The starting design is a nanobody against a DUF5615 domain-containing protein from Mesorhizobium.

Target sequence: MAWVRLTNDPADVAEVAQDWARSAHSKFLVDENLGPEVARVLRDQGFNVRDVWQEGLDGKSDEAVFQHAWRTRRILLTHDTDFMDDRSFPEHSNAGVVVLPGGHGNDEALGKALAMLVSYMGRMPEIWRKSKIIITANGEMTIRCRQDDGRMGIQRYRVRQGVSEIWEDK

Starting nanobody: EVQLVESGGGLVQAGGSLGLSCSASGLTIRYASSGWYRQAPGKQREFVARIYPFGKKDYADTVKGRFTISRDNAKNTVYLQMNSLKPEDTAVYYCSSEVILTREYWGQGTLVTVSS

Structure prediction before any mutation:
């Protein structure tokens, strides 16, 4: 098991920033357990962003929030890992879930996580629908998504010293 | 450096079939989002097909049922099988590929001509 380079080219932050405008088609629902900066940053980048207060969901159950995200075709951004449970939050009504590092004013970790999220979604907009994604404070992103062979797939990514890598079991 | 090289273009009769290949170096196709686009003379480039890292495929409505995108991860290659070809399919076909936090890479294109 090892981190393996995805490409011989370094990660190009300037090129990714230019691609940002092309990826501003994604719609988000921001859960109340994330700070207000998440919605602000995404709106500033041109994304269509709603939060739970704007949608009348404050105080509602996690299941209600999840179903609203599905009905409105919005990717759910949250700090709550409970949404990763497929029994409670099933694939067939999953509009996409991303768990971000949050809380306690860790702006640097959150900023990095948002940059990875936007970069990934701008390039691969289809993959987040039906997916469950965790981005950690140390800049690792784990994507869980149904493969075309019907098996559940897991891919773990990181960017380290300008190099995009994937974790391979073999 | 990253390179994408298309091959397999040529002249084919309407109703015929043609297979295109896109060979990648410097980028791992298994974990990439890869696709095919085409551009006819005097027209804008249009989407044809795309395959995503988890294997989901997407097609333009104009090619659904006739074209199939696939990949061979061991050969680091993406394919486009084109069946029931029409003169309207005449274009230069381009391969595109990208991974997380990289730019989108493009091949040089391969010409497909479908004669009536």
């Amino acid at each position: 098991m090892a981190w393996v380079r995805l490409t011989n080219d370094p990660a190009d932050v300037a090129e990714v920033a230019q691609d940002w405008a092309r990826s501003a088609h994604s719609k988000f629902l921001v859960d109340e357990n994330l700070g207000p900066e998440v919605a602000r940053v995404l709106r500033d980048q041109g994304f269509n962003v709603r939060d739970v207060w704007q949608e009348g969901l404050d105080g509602k159950s996690d299941e209600a929030v999840f179903q609203h995200a599905w009905r409105t075709r919005r990717i759910l951004l949250t700090h709550d890992t409970d949404f990763m449970d497929d029994r409670s939050f099933p694939e067939h009504s999953n509009a996409g879930v991303v768990v971000l590092p949050g809380g306690h004013g860790n702006d640097e970790a959150l900023g990095k996580a948002l940059a990875m999220l936007v970069s990934y979604m701008g390039r691969m907009p289809e993959i987040w629908r039906k997916s469950k994604i965790i981005i950690t404070a140390n800049g690792e992103m784990t994507i869980r998504c149904r493969q075309d062979d019907g098996r559940m797939g897991i891919q773990r990514y990181r960017v380290r010293q300008g190099v995009s890598e994937i974790w391979e079991d073999k | 450096e990253v390179q994408l090289v298309e091959s397999g273009g040529g002249l084919v009769q309407a109703g015929g079939s043609l297979g295109l290949s896109c060979s990648a170096s410097g980028l791992t196709i298994r974990y990439a989002s890869s696709g095919w686009y085409r551009q006819a003379p005097g027209k804008q480039r249009e989407f044809v097909a795309r395959i995503y890292p988890f294997g989901k495929k997407d097609y333009a409505d104009t090619v659904k049922g006739r074209f199939t995108i696939s990949r061979d991860n061991a050969k680091n290659t993406v394919y486009l099988q084109m069946n029931s070809l029409k003169p309207e399919d005449t274009a230069v076909y381009y391969c595109s590929s990208e991974v997380i936090l990289t730019r989108e890479y493009w091949g040089q294109g391969t010409l497909v001509t479908v004669s009536s």

Residues are numbered sequentially along each chain, not by an antibody scheme. The nanobody's CDR1 runs alongside target L6 to N8, CDR2 lies against the strands carrying target C145 and Q155, and CDR3 reaches between the helices and strands around target V16, Y120 and Y157. Every structure and binding outcome here comes from computation rather than measurement. Each design is compared with the template, the best design so far.

## Design 1: three aromatic swaps

Y31 in CDR1 touches target L6 and I166 and hydrogen-bonds to E168. F54 in CDR2 lies across target I143, C145, Q147, G153 and Q155, while E104 in CDR3 grazes target R123. Is Y31->H + F54->Y + E104->Y good or bad for predicted binding?

Bad, so the template stays. H31 keeps its partners and Y104 meets target R123, but Y54 loses target I143, G153 and a backbone bond to D148. The added hydroxyl may fit poorly, though no mutation is isolated.

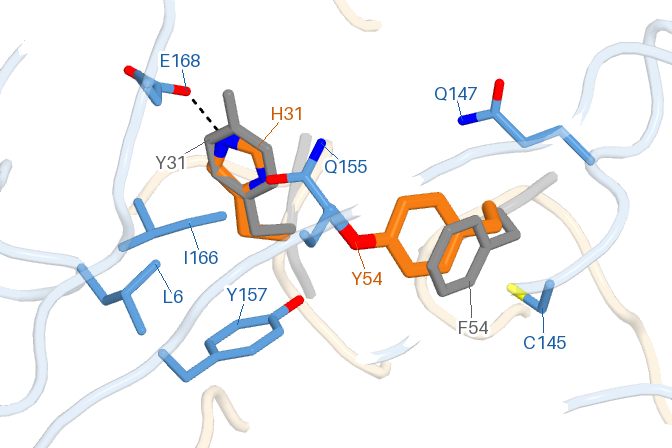
F54->Y and Y31->H near target C145, Q155, L6 and E168, with old side chains gray, new ones orange and target residues blue. These views use one predicted model apiece and draw its polar contacts as dashes; only those that persist from model to model count as bonds in the text.

## Design 2: CDR1 and CDR2

The backbone of G26 in CDR1 bonds to target T7 and N8, and the rings of Y31 and F54 cover target I166 and C145, respectively. True or false: G26->A + Y31->T + F54->S boosts predicted affinity.

False; it falls sharply. No reliable binding arrangement emerges, so new contacts cannot be read. Removing both rings plausibly costs too much buried surface.

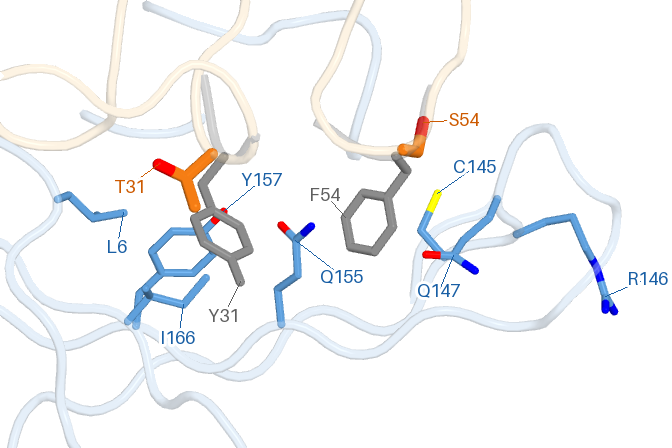
F54->S and Y31->T laid onto the earlier design's pose, near target L6, C145, Q155 and I166.

## Design 3: position 26

G26 holds target T7 and N8 through backbone alone. Is G26->Y predicted to bind more tightly or more loosely?

Neither; it roughly matches the template. Y26 keeps those bonds and leans on target N8, while small contacts elsewhere disappear. The backbone seems to matter more than the side chain here.

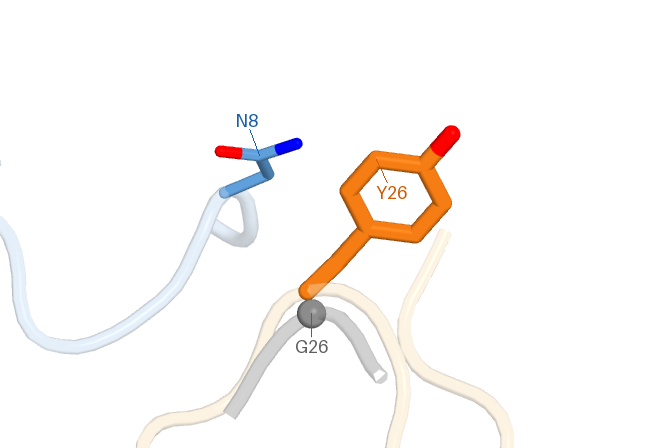
G26->Y beside target N8.

## Design 4: the ends of CDR3

E98 forms a salt bridge with target R123, and Y105 hydrogen-bonds to target D9. Does E98->W + Y105->R help or hurt predicted binding?

It helps, and this becomes the template. W98 only brushes target R22, S119 and R123, but R105 forms a salt bridge with D9, and binder V2, L27 and Y31 gain contacts. The new charge pair may contribute, though the mutations are not separated.

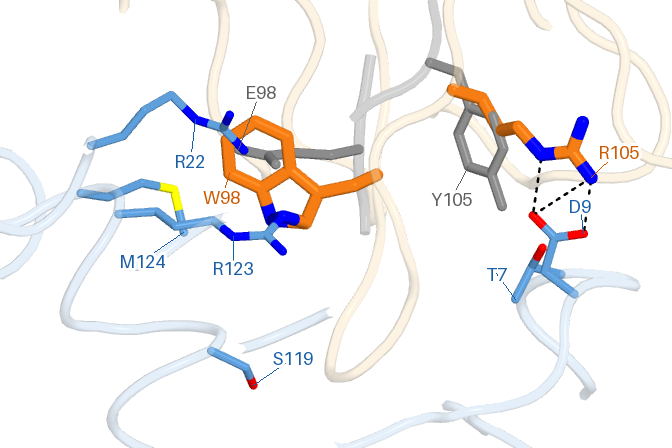
E98->W and Y105->R with target D9, R22, S119 and R123.

## Design 5: polar residues in CDR3

I100 nestles among target M116, Y120, M141 and Y157, and R103 touches target E15. True or false: I100->E + R103->N raises predicted affinity.

False; it drops steeply. E100 gains a hydrogen bond to target S119 but loses M116, and N103 makes only glancing contacts. Burying a carboxylate among methionines and aromatic rings is probably costly, as may be removing a positive charge near target E15.

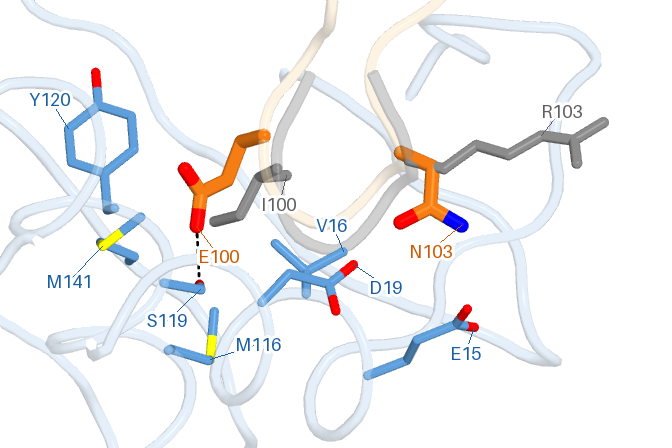
I100->E and R103->N with target E15, S119, Y120 and M141.

## Design 6: position 101

L101 in CDR3 contacts target A11, V16, A115, M116 and V159, with backbone bonds to D12 and S119. Is L101->F a tighter or a looser binder in the model?

Tighter, and it becomes the template. F101 keeps the bond to target D12 and sits among V13, M116, M141, Y157 and V159, while binder W98 settles against target W20 and Y120. The larger ring likely fills this hydrophobic pocket better.

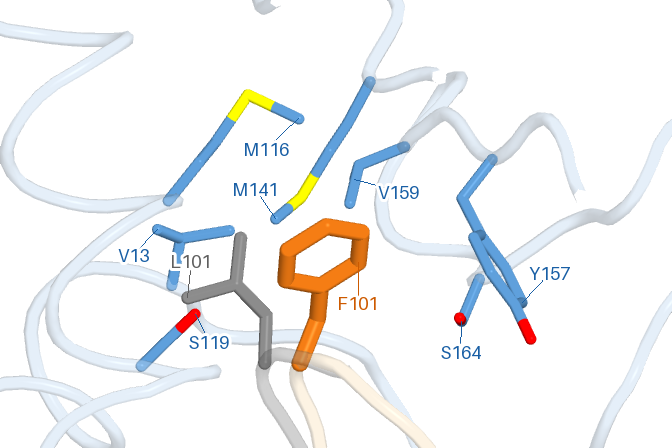
L101->F among target V13, M116, M141, Y157 and V159.

## Design 7: position 53

P53 in CDR2 just reaches target Q155 and Y157. Is P53->N good or bad for predicted binding?

Neither, and the template stays. N53 hydrogen-bonds to both target residues, but these bonds may only repay the cost of stripping water from the polar groups.

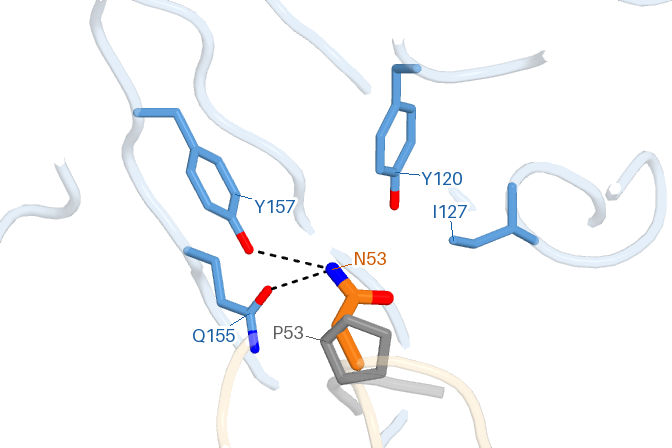
P53->N beside target Q155 and Y157.

## Design 8: positions 31, 100 and 101

Y31 touches target L6, Q155, I166 and E168, I100 rests against target Y120 and Y157, and F101 occupies the pocket by target M116. True or false: Y31->S + I100->L + F101->I strengthens predicted binding.

False; it is much weaker, and the nanobody shifts. S31 keeps only the bond to target E168, L100 reaches W128, and I101 leaves the pocket for L6 and Y120. Hydrophobicity without the matching shape may not suffice, though the blame cannot be divided.

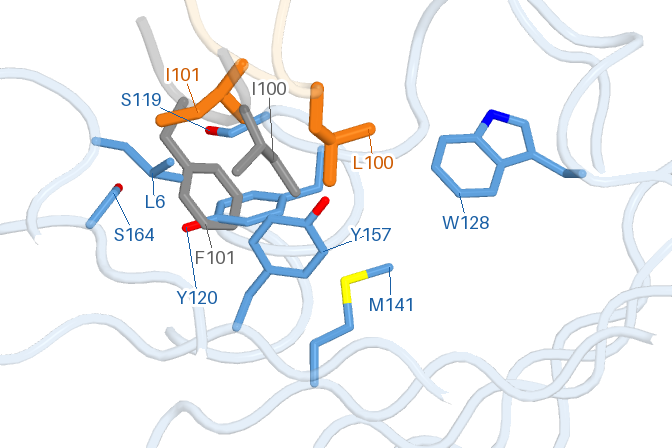
F101->I and I100->L with target L6, Y120, W128 and Y157.

## Design 9: two charged residues

K57 in CDR2 has no lasting target contact, and E104 skims target W20. Should we expect K57->N + E104->M to bind more tightly or more loosely?

Far more loosely, by the prediction. M104 meets target W20 and N57 stays free, while binder F54 loses target I143, G153 and I154. The local contacts do not explain this disturbance.

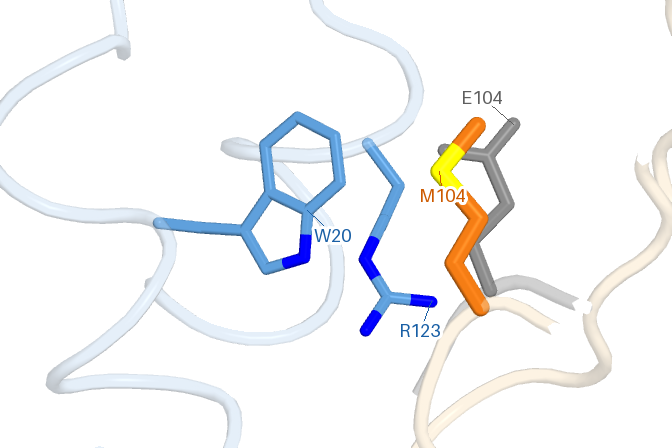
E104->M near target W20 and R123.

## Design 10: positions 26 and 52

G26 makes its backbone bonds to target T7 and N8, and Y52 in CDR2 covers target M124 and I127. Is G26->A + Y52->M good or bad for modelled binding?

Neither. A26 keeps the bonds and touches target N8, and M52 covers the same residues as the tyrosine, suggesting that this patch does not require a ring.

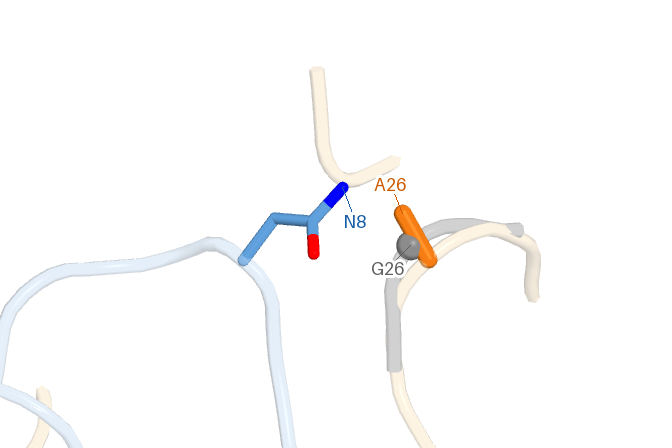
G26->A beside target N8.

## Design 11: position 55

G55 in CDR2 has only faint contact with target D148. True or false: G55->L boosts predicted affinity.

False; it stays about level. L55 touches target Q147 and D149, and binder K56 gains a salt bridge with D148. Contacts on such a polar, probably exposed edge may be worth little.

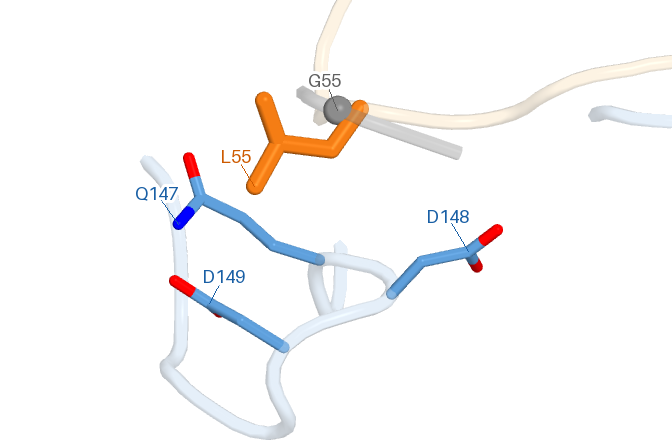
G55->L with target Q147, D148 and D149.

## Design 12: position 100

I100 lies against target Y120 and Y157, its backbone bonded to S164. Does I100->V tighten or loosen predicted binding?

Neither; it is close to the template. V100 preserves all these contacts, so a slightly smaller branched hydrophobe appears sufficient.

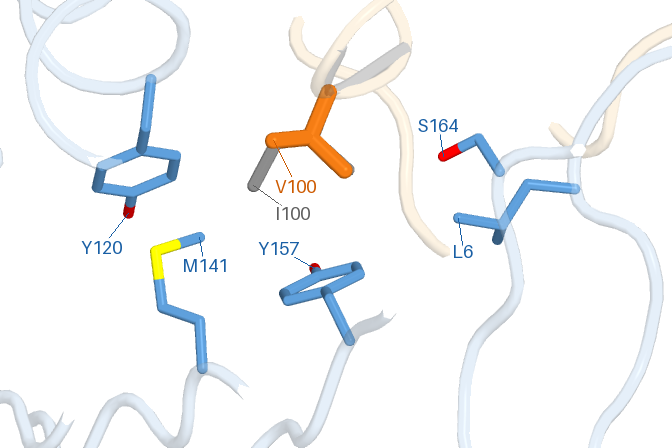
I100->V with target Y120, Y157 and S164.

## Design 13: positions 53 and 102

P53 lightly meets target Q155 and Y157, and T102 in CDR3 rests on target T7 and A11. Is P53->N + T102->G good or bad for predicted binding?

Bad. N53 forms its hydrogen bonds again, but G102 loses target T7 and A11. Since P53->N alone changes little, suspicion falls on glycine, which removes packing and may loosen the loop.

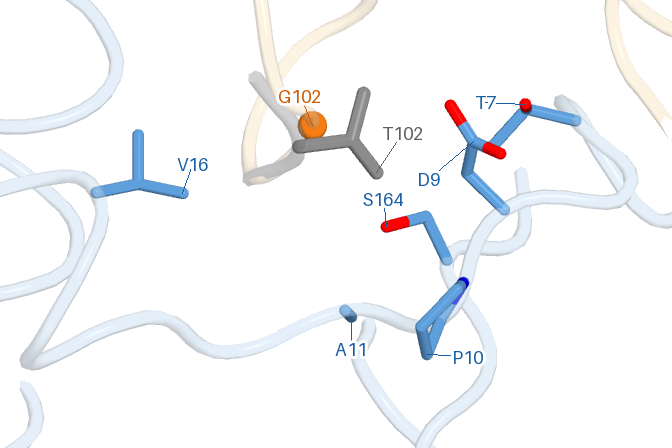
T102->G near target T7, A11 and V16.

## Design 14: positions 33, 52 and 53

S33 in CDR1 grazes target M124, Y52 covers target M124 and I127, and P53 sits at the fringe of target Q155 and Y157. True or false: S33->I + Y52->T + P53->N raises predicted affinity.

True, and this becomes the template. I33 brushes target Y120 and W128, T52 keeps I127, and N53 now bonds to Y120 as well as Q155 and Y157. Its altered neighbors may position the asparagine better, but the credit belongs to the combination.

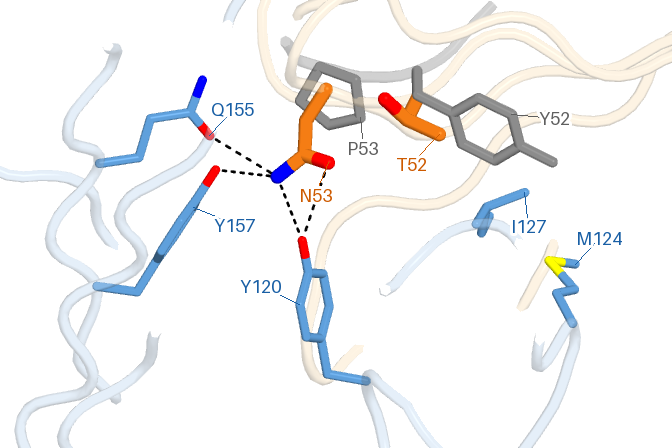
P53->N and Y52->T with target Y120, I127, Q155 and Y157.

## Design 15: positions 26, 33 and 102

G26 bonds to target T7 and N8, I33 lies near target Y120 and W128, and T102 touches target T7 and A11. Is G26->A + I33->E + T102->I a tighter or a looser binder in the model?

Much looser. E33 pairs with target R123 and I102 adds D9 and S164, but that arginine now sits close to binder R50, and the backbone bonds from binder positions 26 and 28 to target N8 and L6 vanish. G26->A is tolerated in design 10, so the other mutations are likelier causes, perhaps through charge repulsion or crowding.

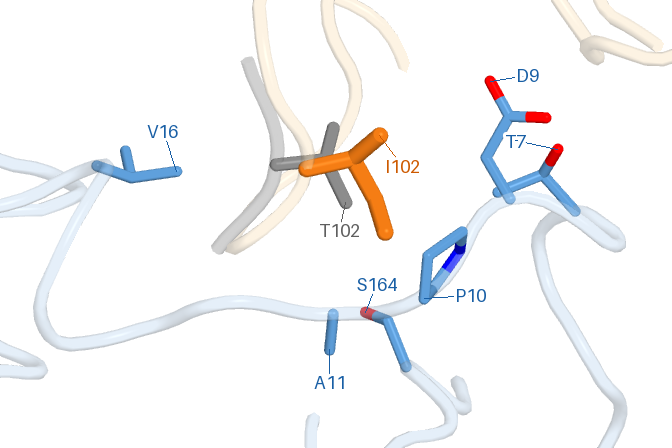
T102->I near target T7, D9, A11 and S164.

## Design 16: position 54

F54 spans target I143, C145, G153 and Q155, with a backbone bond to D148. Does F54->K help or hurt predicted binding?

It hurts greatly. K54 retains only target C145, and binder Y31, T52 and N53 lose contacts too. A flexible, charged chain apparently cannot replace the flat ring that steadies this region.

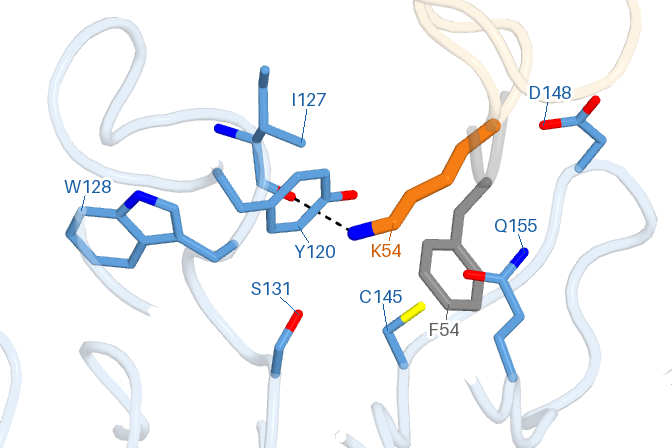
F54->K with target C145, D148 and Q155.

## Design 17: positions 31, 50 and 54

Y31 contacts target L6, Q155, I166 and E168, R50 in CDR2 touches target M124, and F54 lies on the strands around target C145. True or false: Y31->P + R50->V + F54->I improves predicted affinity.

False; it falls a long way. V50 still meets target M124, but P31 keeps only L6 and I54 only C145. As in design 2, the loss of both rings is a plausible cause.

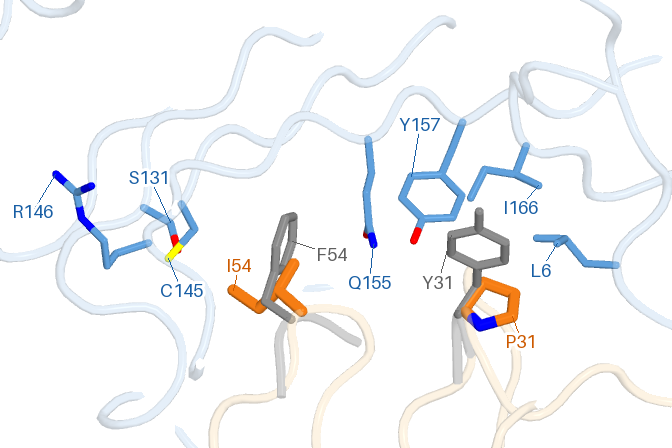
F54->I and Y31->P with target L6, C145, Q155 and I166.

## What this target wants

The best overall is design 14, which carries S33->I + Y52->T + P53->N + E98->W + L101->F + Y105->R. It has a confidently modelled interface and is predicted to bind far better than the start.

Final nanobody: EVQLVESGGGLVQAGGSLGLSCSASGLTIRYAISGWYRQAPGKQREFVARITNFGKKDYADTVKGRFTISRDNAKNTVYLQMNSLKPEDTAVYYCSSWVIFTRERWGQGTLVTVSS

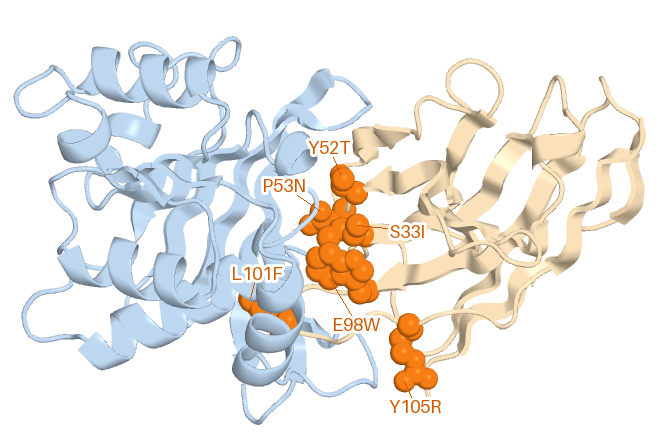
The final complex, with the target pale blue, the binder pale orange and side chains that differ from the start as orange spheres.

The predictions favor phenylalanine at binder positions 101 and 54, the first filling the pocket by target V13, M116 and M141, the second covering the strands around target C145. They favor isoleucine or valine at 100 against target Y120 and Y157, and keeping Y31 and T102, although those two change only alongside other mutations. Around this core, they favor W98 together with R105, which pairs with target D9, and N53 hydrogen-bonding to target Y120, Q155 and Y157 in the company of I33 and T52.

CDR1's backbone bonds to target L6 through N8 appear worth preserving, while added bulk at binder 26 or 55 brings no predicted gain. The predictions argue against replacing F54 and, less directly, against acidic residues at 33 or 100, shrinking the rings at 31 and 101, or changing K57 and E104 together. A new hydrogen bond or salt bridge is not expected to help when it costs the existing fit.